# Side-chain changes in a minibinder against Cas4

The target was the CRISPR-associated exonuclease Cas4 from *Methanocaldococcus jannaschii*.

Target sequence: MENYLEEELIIGGIEINYLYVCKTKLWYFVRGITMEQESDFVDLGKFLHEKSYFGEEKEVQIGSIKIDFIKKRDVIEIHEVKRGKQMEKAHIMQVLYYIYYLNSLGIKSKAILHYPKLKEIKEIELKENNKEEIKRAIKEIEYIKSLKEPPEPIYQKICKNCAYYELCFI

Starting binder sequence: SVEEEFDIAMRDFALTFRKFIMTHVRLSSVGDKGSEEYKELARQIRRLQLMFQELYNLLFELSEEAEEKEKANQ

Structure prediction before any mutation:
């Protein structure tokens, strides 16, 4: 409870993701200037329609995230299926933030990212250097929120598909 | 049964986690921290925090109950 001061209550995983993708996008998002398509949020839930993850026909979960409890270690495992590694660092930091948040509530957790097309599995656990990086990210997000004007946009390949493209460049 | 209760608690935990993500997305995009919308979303986050803790404790208790039943059957 006390680890979630009012400022920490307002920072979500999507803000962490955006910080690692583009600070200008983050600025627009936290100002309530919503250009986001539902698809930006639904990418985490797209997984429902992919039956090919393990070659199974069974449908056992709702949404993109499967939650398991590991009885021997009392650990919550968060499983997520990804098609590829685009913006992987931003996504890993978002997942680490969720683990960080659950840990502050006294809940042991880790995450497992599945890349079936690449036949790769990546285990994500919160380490001390991750905690420090998250704390710095939270401070940077608060700084971005305090700016009266958006940070100067820098064109990147991802901009052509960004919901905020017109605000940045047109 | 213990198994059924465990499955229900796991499903509830997963649903709580998804709602937590979506509620935070909404909260993050509300510009006016003084607005009633912001305050209501913040209250929802606090309720979800409590649900996380309650469900985690329940999963732990059910896991121990199941283990004790297995030992008693040996």
């Amino acid at each position: 409870m006390e680890n979630y001061l009012e400022e920490e209550l307002i920072i979500g995983g999507i803000e962490i993701n955006y910080l690692y993708v583009c600070k200008t996008k983050l600025w627009y998002f936290v100002r309530g200037i919503t250009m986001e398509q539902e698809s930006d949020f639904v990418d985490l839930g797209k997984f429902l329609h992919e039956k090919s993850y393990f070659g199974e026909e069974k449908e056992v979960q709702i949404g993109s995230i499967k939650i398991d409890f590991i009885k021997k270690r009392d650990v919550i495992e968060i499983h997520e299926v990804k098609r590829g590694k685009q913006m992987e660092k931003a996504h890993i930091m978002q997942v680490l933030y969720y683990i960080y948040y659950l840990n502050s509530l006294g809940i042991k957790s880790k995450a497992i990212l599945h890349y079936p097309k690449l036949k790769e599995i990546k285990e994500i656990e919160l380490k001390e250097n991750n905690k420090e990086e998250i704390k710095r990210a939270i401070k940077e997000i608060e700084y971005i929120k305090s700016l009266k004007e958006p940070p100067e946009p820098i064109y990147q390949k991802i901009c052509k598909n960004c919901a905020y493209y017109e605000l940045c460049f047109i | 049964s213990v198994e059924e209760e465990f499955d229900i608690a796991m499903r509830d935990f997963a649903l709580t986690f998804r709602k937590f993500i979506m509620t935070h997305v909404r909260l993050s995009s509300v510009g006016d921290k003084g607005s009633e919308e912001y305050k209501e979303l913040a209250r929802q986050i606090r309720r979800l925090q409590l649900m996380f803790q309650e469900l985690y404790n329940l999963l732990f208790e059910l896991s121990e109950e199941a283990e004790e039943k297995e030992k008693a059957n040996q």

All structures were computed models, and all binding outcomes were predictions rather than measurements.

## Trial 1

The change p.Ile21Glu was predicted to favor binding. In the binder's first helix, Ile21 had rested against target Tyr98. Glutamate kept that contact, reached target Phe41 and Val42, and hydrogen-bonded to Tyr98 and the Val42 backbone as the binder shifted. A polar tip probably suited the tyrosine hydroxyl, which isoleucine could not engage. This variant became the current lead.

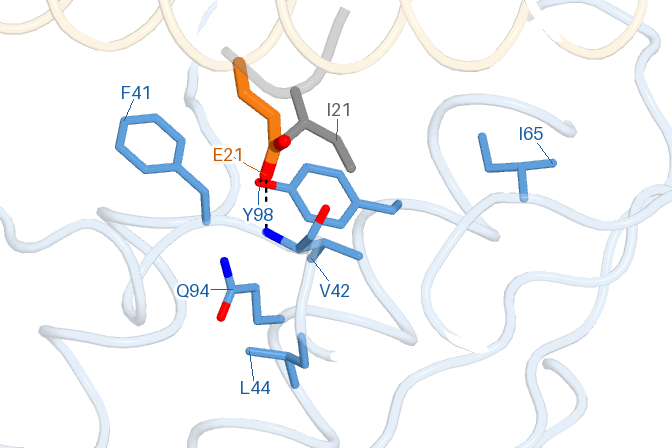
The p.Ile21Glu site, with the old side chain gray, the new one orange, and target residues including Phe41, Val42 and Tyr98 blue. Here and below, any dashes link polar atoms that lie close in one sampled model; the text counts only contacts that most of the models share.

## Trial 2

In the p.Phe60Val variant, predicted binding was stronger than in the current lead. Both side chains met target Asp74 from the second helix, but the binder moved, bringing its Phe6 against target Lys71 and its Met10 against target Asp68 and Phe69. The smaller residue may have let this end settle. The change was carried forward alongside p.Ile21Glu.

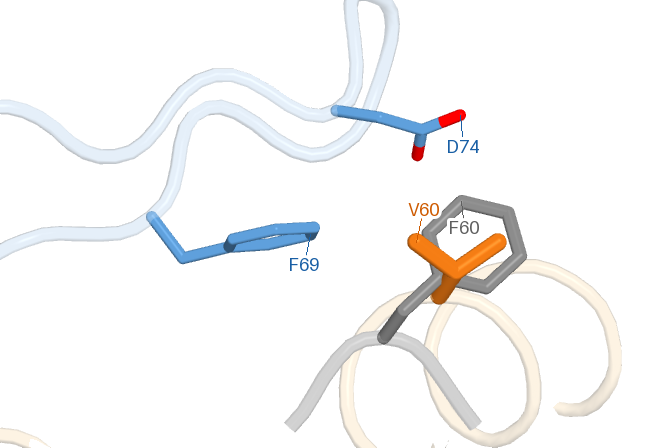
The p.Phe60Val site beside target Phe69 and Asp74.

## Trial 3

The p.Phe20Leu variant brought no predicted gain or loss. Binder Phe20, in the first helix, had touched target Tyr98 and Tyr101, whereas leucine reached only Tyr101. A smaller hydrophobic group apparently sufficed, but the change was not kept.

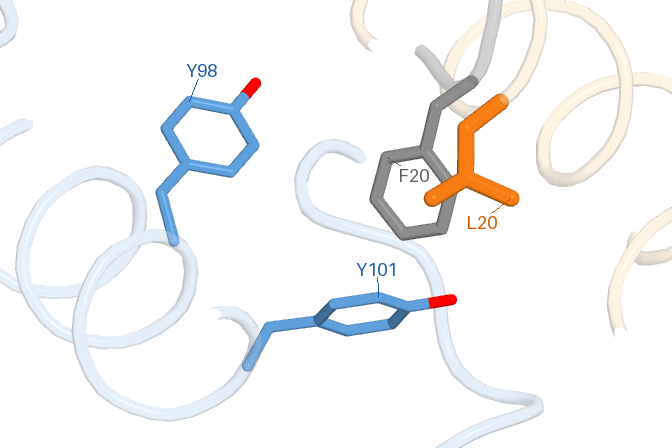
The p.Phe20Leu site with target Tyr98 and Tyr101.

## Trial 4

In terms of predicted binding, p.Met10Val/p.Ser29Ile made the binder far inferior to the current lead. Along the first helix, Met10 had covered target strand residues Ile67, Asp68 and Phe69, while Ser29 had met target Phe29. No reliable arrangement emerged for the variant, which was dropped. Valine may have lacked methionine's reach, but neither change was tested alone.

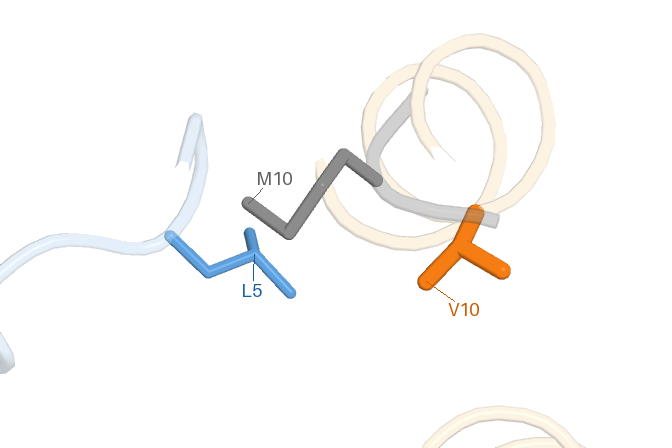
The p.Met10Val site near target Leu5, with the old binder superimposed on the new pose.

## Trial 5

Under p.Gln53Arg, predicted binding was essentially unaffected. Like glutamine, this second-helix arginine lay against target Leu105 and hydrogen-bonded to its backbone. It added a salt bridge to target Glu6, but the binder shifted and traded contacts elsewhere, perhaps cancelling the benefit. The current lead retained Gln53.

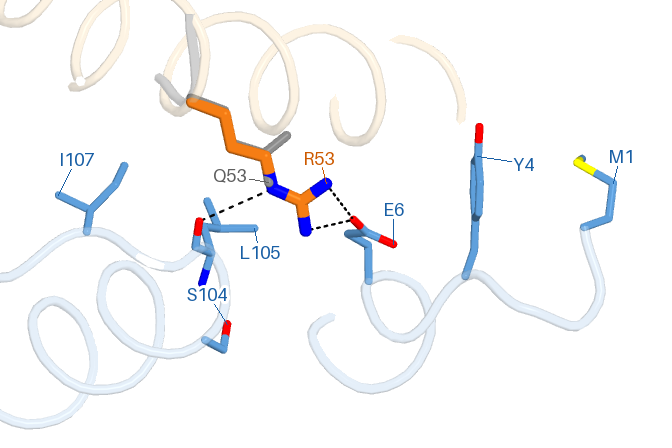
The p.Gln53Arg site with target residues including Glu6 and Leu105.

## Trial 6

The change p.Ser28Lys had no appreciable predicted effect. Near the end of the first helix, serine had contacted target Glu15 and Phe29, hydrogen-bonding to the former. Lysine formed a salt bridge with Glu15 and a hydrogen bond to the target Ile10 backbone. However, binder Met10 left target Ile67 and Asp68, possibly offsetting these gains, and lysine was not adopted.

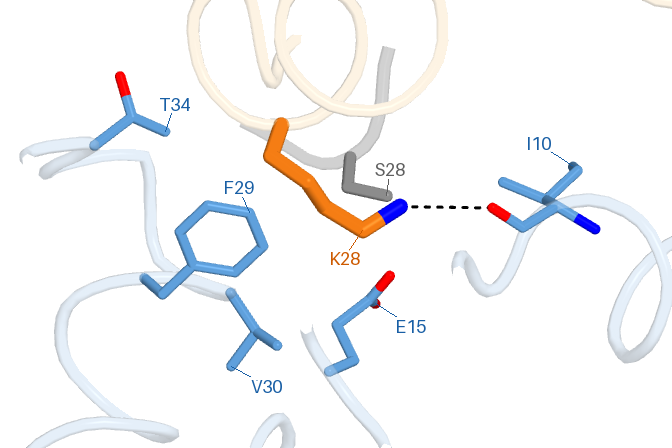
The p.Ser28Lys site near target Ile10, Glu15 and Phe29, with the old binder overlaid on the new pose.

## Trial 7

In the p.Arg18Tyr variant, modelled binding was about as strong as in the current lead. The first-helix arginine had touched only target Ile62. Tyrosine added packing against target Phe41, Leu44 and Gly45, plus hydrogen bonds to the backbone there. These richer contacts did not explain the level result, and Arg18 stayed.

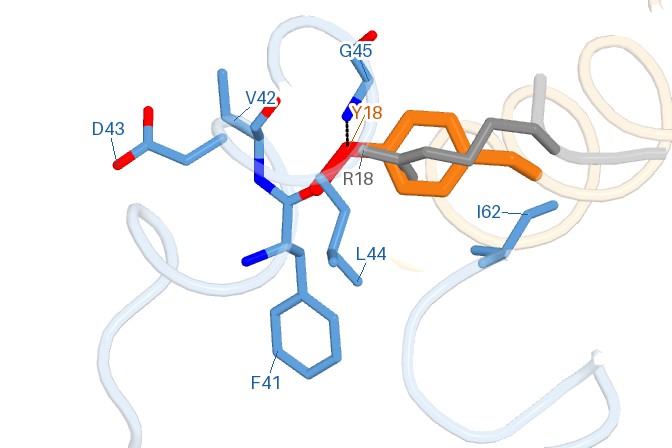
The p.Arg18Tyr site with target Phe41 through Gly45 and Ile62.

## Trial 8

The p.Phe13Ile/p.Glu21Tyr variant was one to drop, with far worse predicted binding. In the first helix, Phe13 had nestled among target Ile67, Ile76 and Ile107, and Glu21 had adjoined target Tyr98. The variant could not be placed with confidence. Removing a ring from the isoleucine cluster or crowding Tyr98 with a new one could each have been responsible.

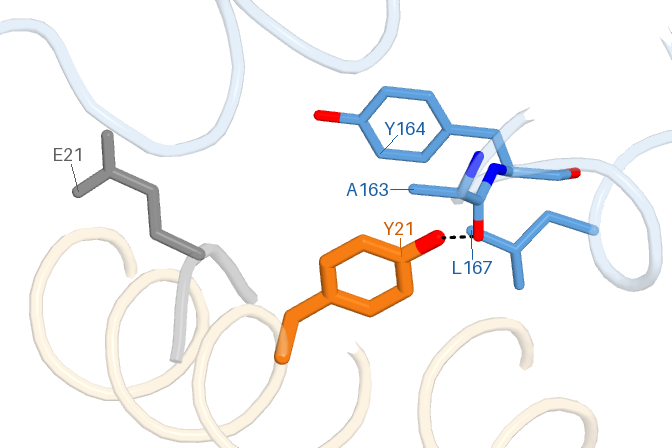
The p.Glu21Tyr site near target Ala163, Tyr164 and Leu167, with the old binder superimposed on the new pose.

## Trial 9

For target binding, p.Arg18Tyr/p.Ser28Val was predicted to leave the binder on par with the current lead. Binder position 18 exchanged target Ile62 for Leu44, Gly45 and Leu48. Binder Val28 gave up serine's hydrogen bond to target Glu15 and leaned on target Phe29 and Val30. Hydrophobic contact may have compensated for the lost bond. Neither change was retained.

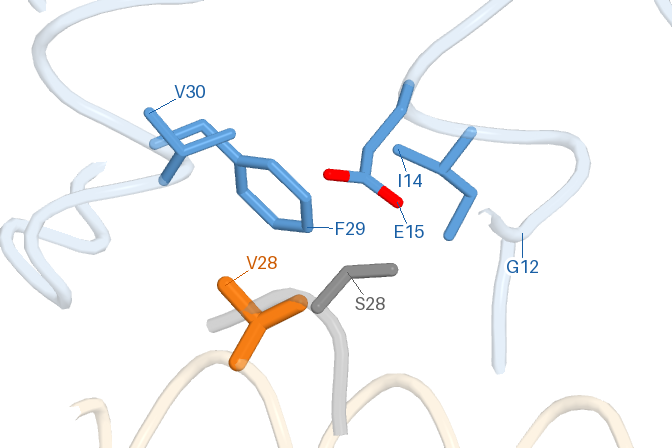
The p.Ser28Val site with target residues including Glu15, Phe29 and Val30.

## Trial 10

Under p.Arg18Val, predicted binding was far worse, and the change was rejected. Arginine had contacted target Ile62, but the valine model was too uncertain to interpret. Since tyrosine had been tolerated, charge seemed unnecessary. Valine's short, β-branched side chain may have offered too little reach or destabilized this stretch of helix.

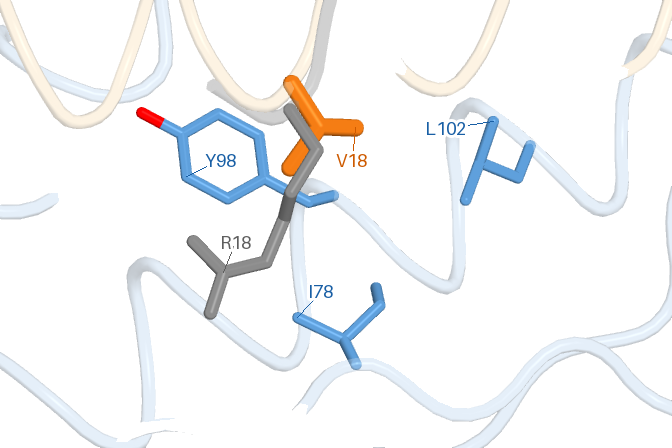
The p.Arg18Val site near target Ile78, Tyr98 and Leu102, with the old binder overlaid on the new pose.

## Trial 11

The pair p.His24Val/p.Gly31Asn was predicted to be roughly neutral. First-helix His24 had contacted target Ile10, Gly12 and Tyr101 and hydrogen-bonded to the Ile10 backbone; valine kept only Gly12. Binder loop residue 31 merely grazed the target in either form. A new salt bridge from binder Arg18 to target Glu59 may have helped balance the losses. The current lead stood.

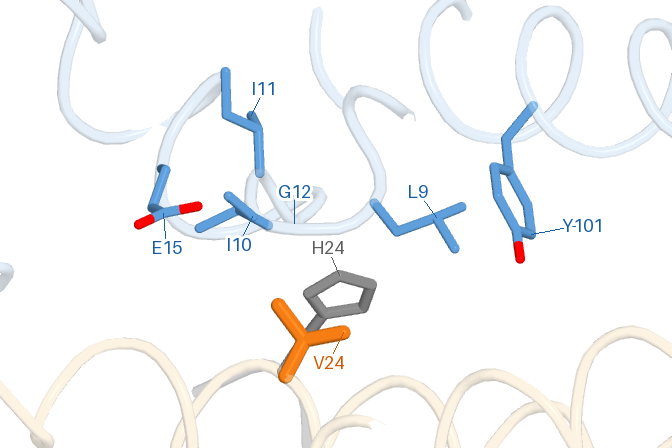
The p.His24Val site with target residues including Ile10, Gly12 and Tyr101.

## Trial 12

In the p.Tyr56Phe variant, computed binding roughly matched that of the current lead. Removing the hydroxyl cost a hydrogen bond to the target Asp74 backbone, but this second-helix ring still lay against target Phe69, Asp74, Ile76 and Ile107. The ring therefore seemed to matter more than its hydroxyl. Tyrosine was retained.

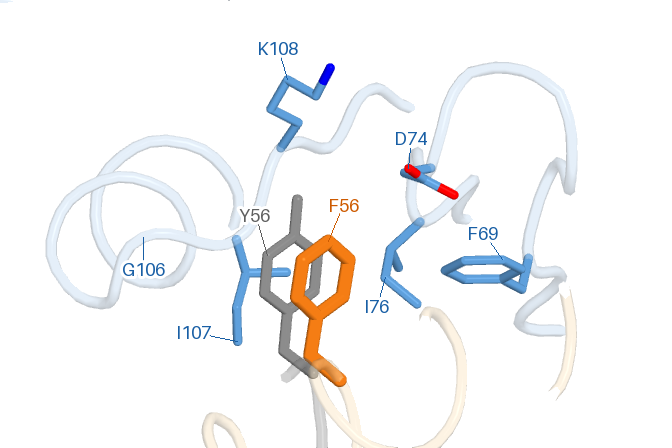
The p.Tyr56Phe site with target residues including Phe69, Asp74, Ile76 and Ile107.

## Trial 13

The p.Ser28Ala/p.Ser29Arg variant was a keeper, predicted to bind better. Binder Ala28 still touched target Glu15 and Phe29 without serine's hydrogen bond. Binder Arg29 maintained contact with that phenylalanine, and binder Val25 now joined it. Alanine and arginine both favor helices more than serine does, so they may have steadied the first helix's end. Both entered the current lead, their separate contributions unresolved.

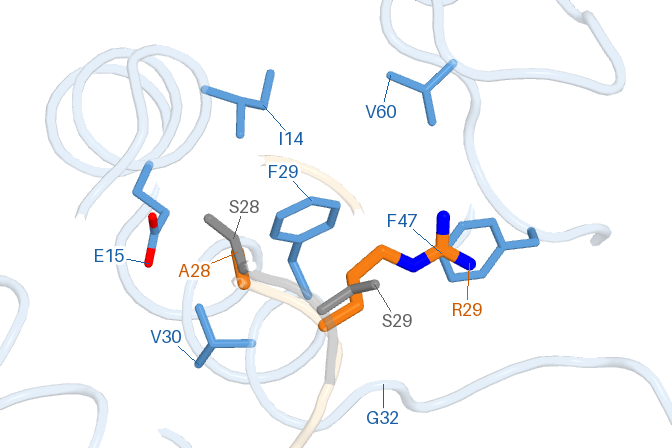
The p.Ser28Ala/p.Ser29Arg sites with target residues including Glu15 and Phe29.

## Trial 14

In terms of expected binding, p.Phe20Leu/p.Phe52Leu left the binder level with the current lead. Binder Leu20 again reached only target Tyr101. In the second helix, Phe52 had pressed against target Leu102, Leu105 and Ile107, which leucine only brushed. Binder Phe17 gained contact with Leu102, perhaps compensating. Both changes were set aside.

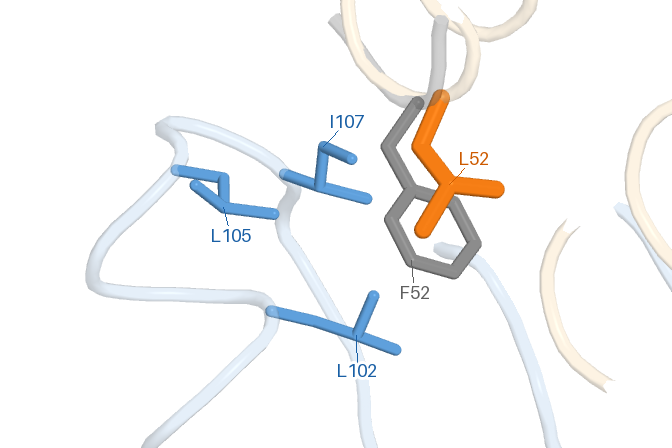
The p.Phe52Leu site facing target Leu102, Leu105 and Ile107.

## Trial 15

Under p.Ser63Asp, predicted binding was about the same. This second-helix aspartate preserved serine's contact with target Lys71, reached target Phe69 and hydrogen-bonded to the target Lys72 backbone. It also approached target Asp74, where like-charge repulsion may have erased any advantage. Serine remained.

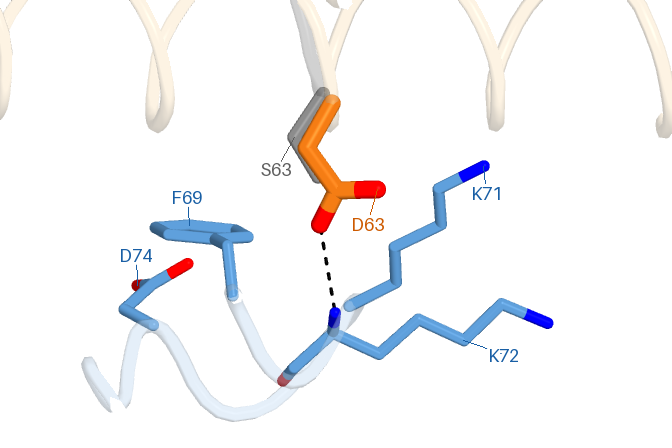
The p.Ser63Asp site with target Phe69, Lys71, Lys72 and Asp74.

## What the predictions favored

The best design was that of trial 13, carrying p.Ile21Glu/p.Ser28Ala/p.Ser29Arg/p.Phe60Val. Its interface was confidently modelled, and its predicted binding was far better than that of the starting binder.

Final binder sequence: SVEEEFDIAMRDFALTFRKFEMTHVRLARVGDKGSEEYKELARQIRRLQLMFQELYNLLVELSEEAEEKEKANQ

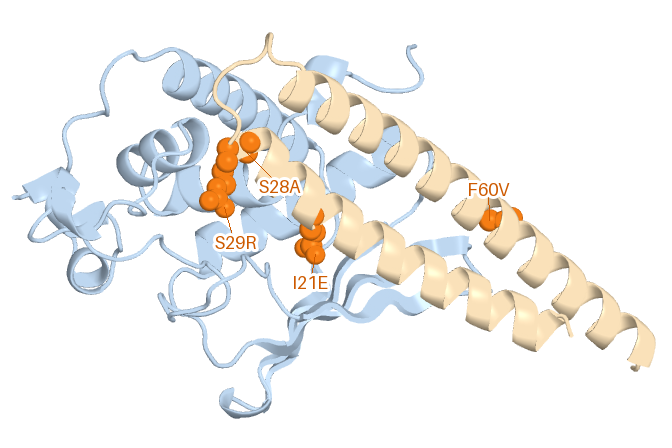
The final complex, with the target pale blue, the binder pale orange and side chains differing from the start as orange spheres.

The predictions favored a largely hydrophobic face spanning two helices. Binder Phe6, Met10, Phe13 and Tyr56 covered the target strands around Ile67, Phe69 and Ile76, while binder Phe17, Phe20 and Phe52 lined the target helix from Tyr98 to Leu105. Binder Glu21, Gln49 and Gln53 supplied hydrogen bonds to that helix.

On the binder, the preferred choices were glutamate over isoleucine at 21, valine over phenylalanine at 60, and alanine with arginine at 28 and 29. Leucine was tolerated at 20 and 52, either aromatic ring tested served at 56, and position 18 accepted large side chains. The models argued against valine at 18 and against the pairs p.Met10Val/p.Ser29Ile and p.Phe13Ile/p.Glu21Tyr. Extra salt bridges from 28 or 53 brought no predicted advantage, so each new contact had to be weighed against those lost elsewhere.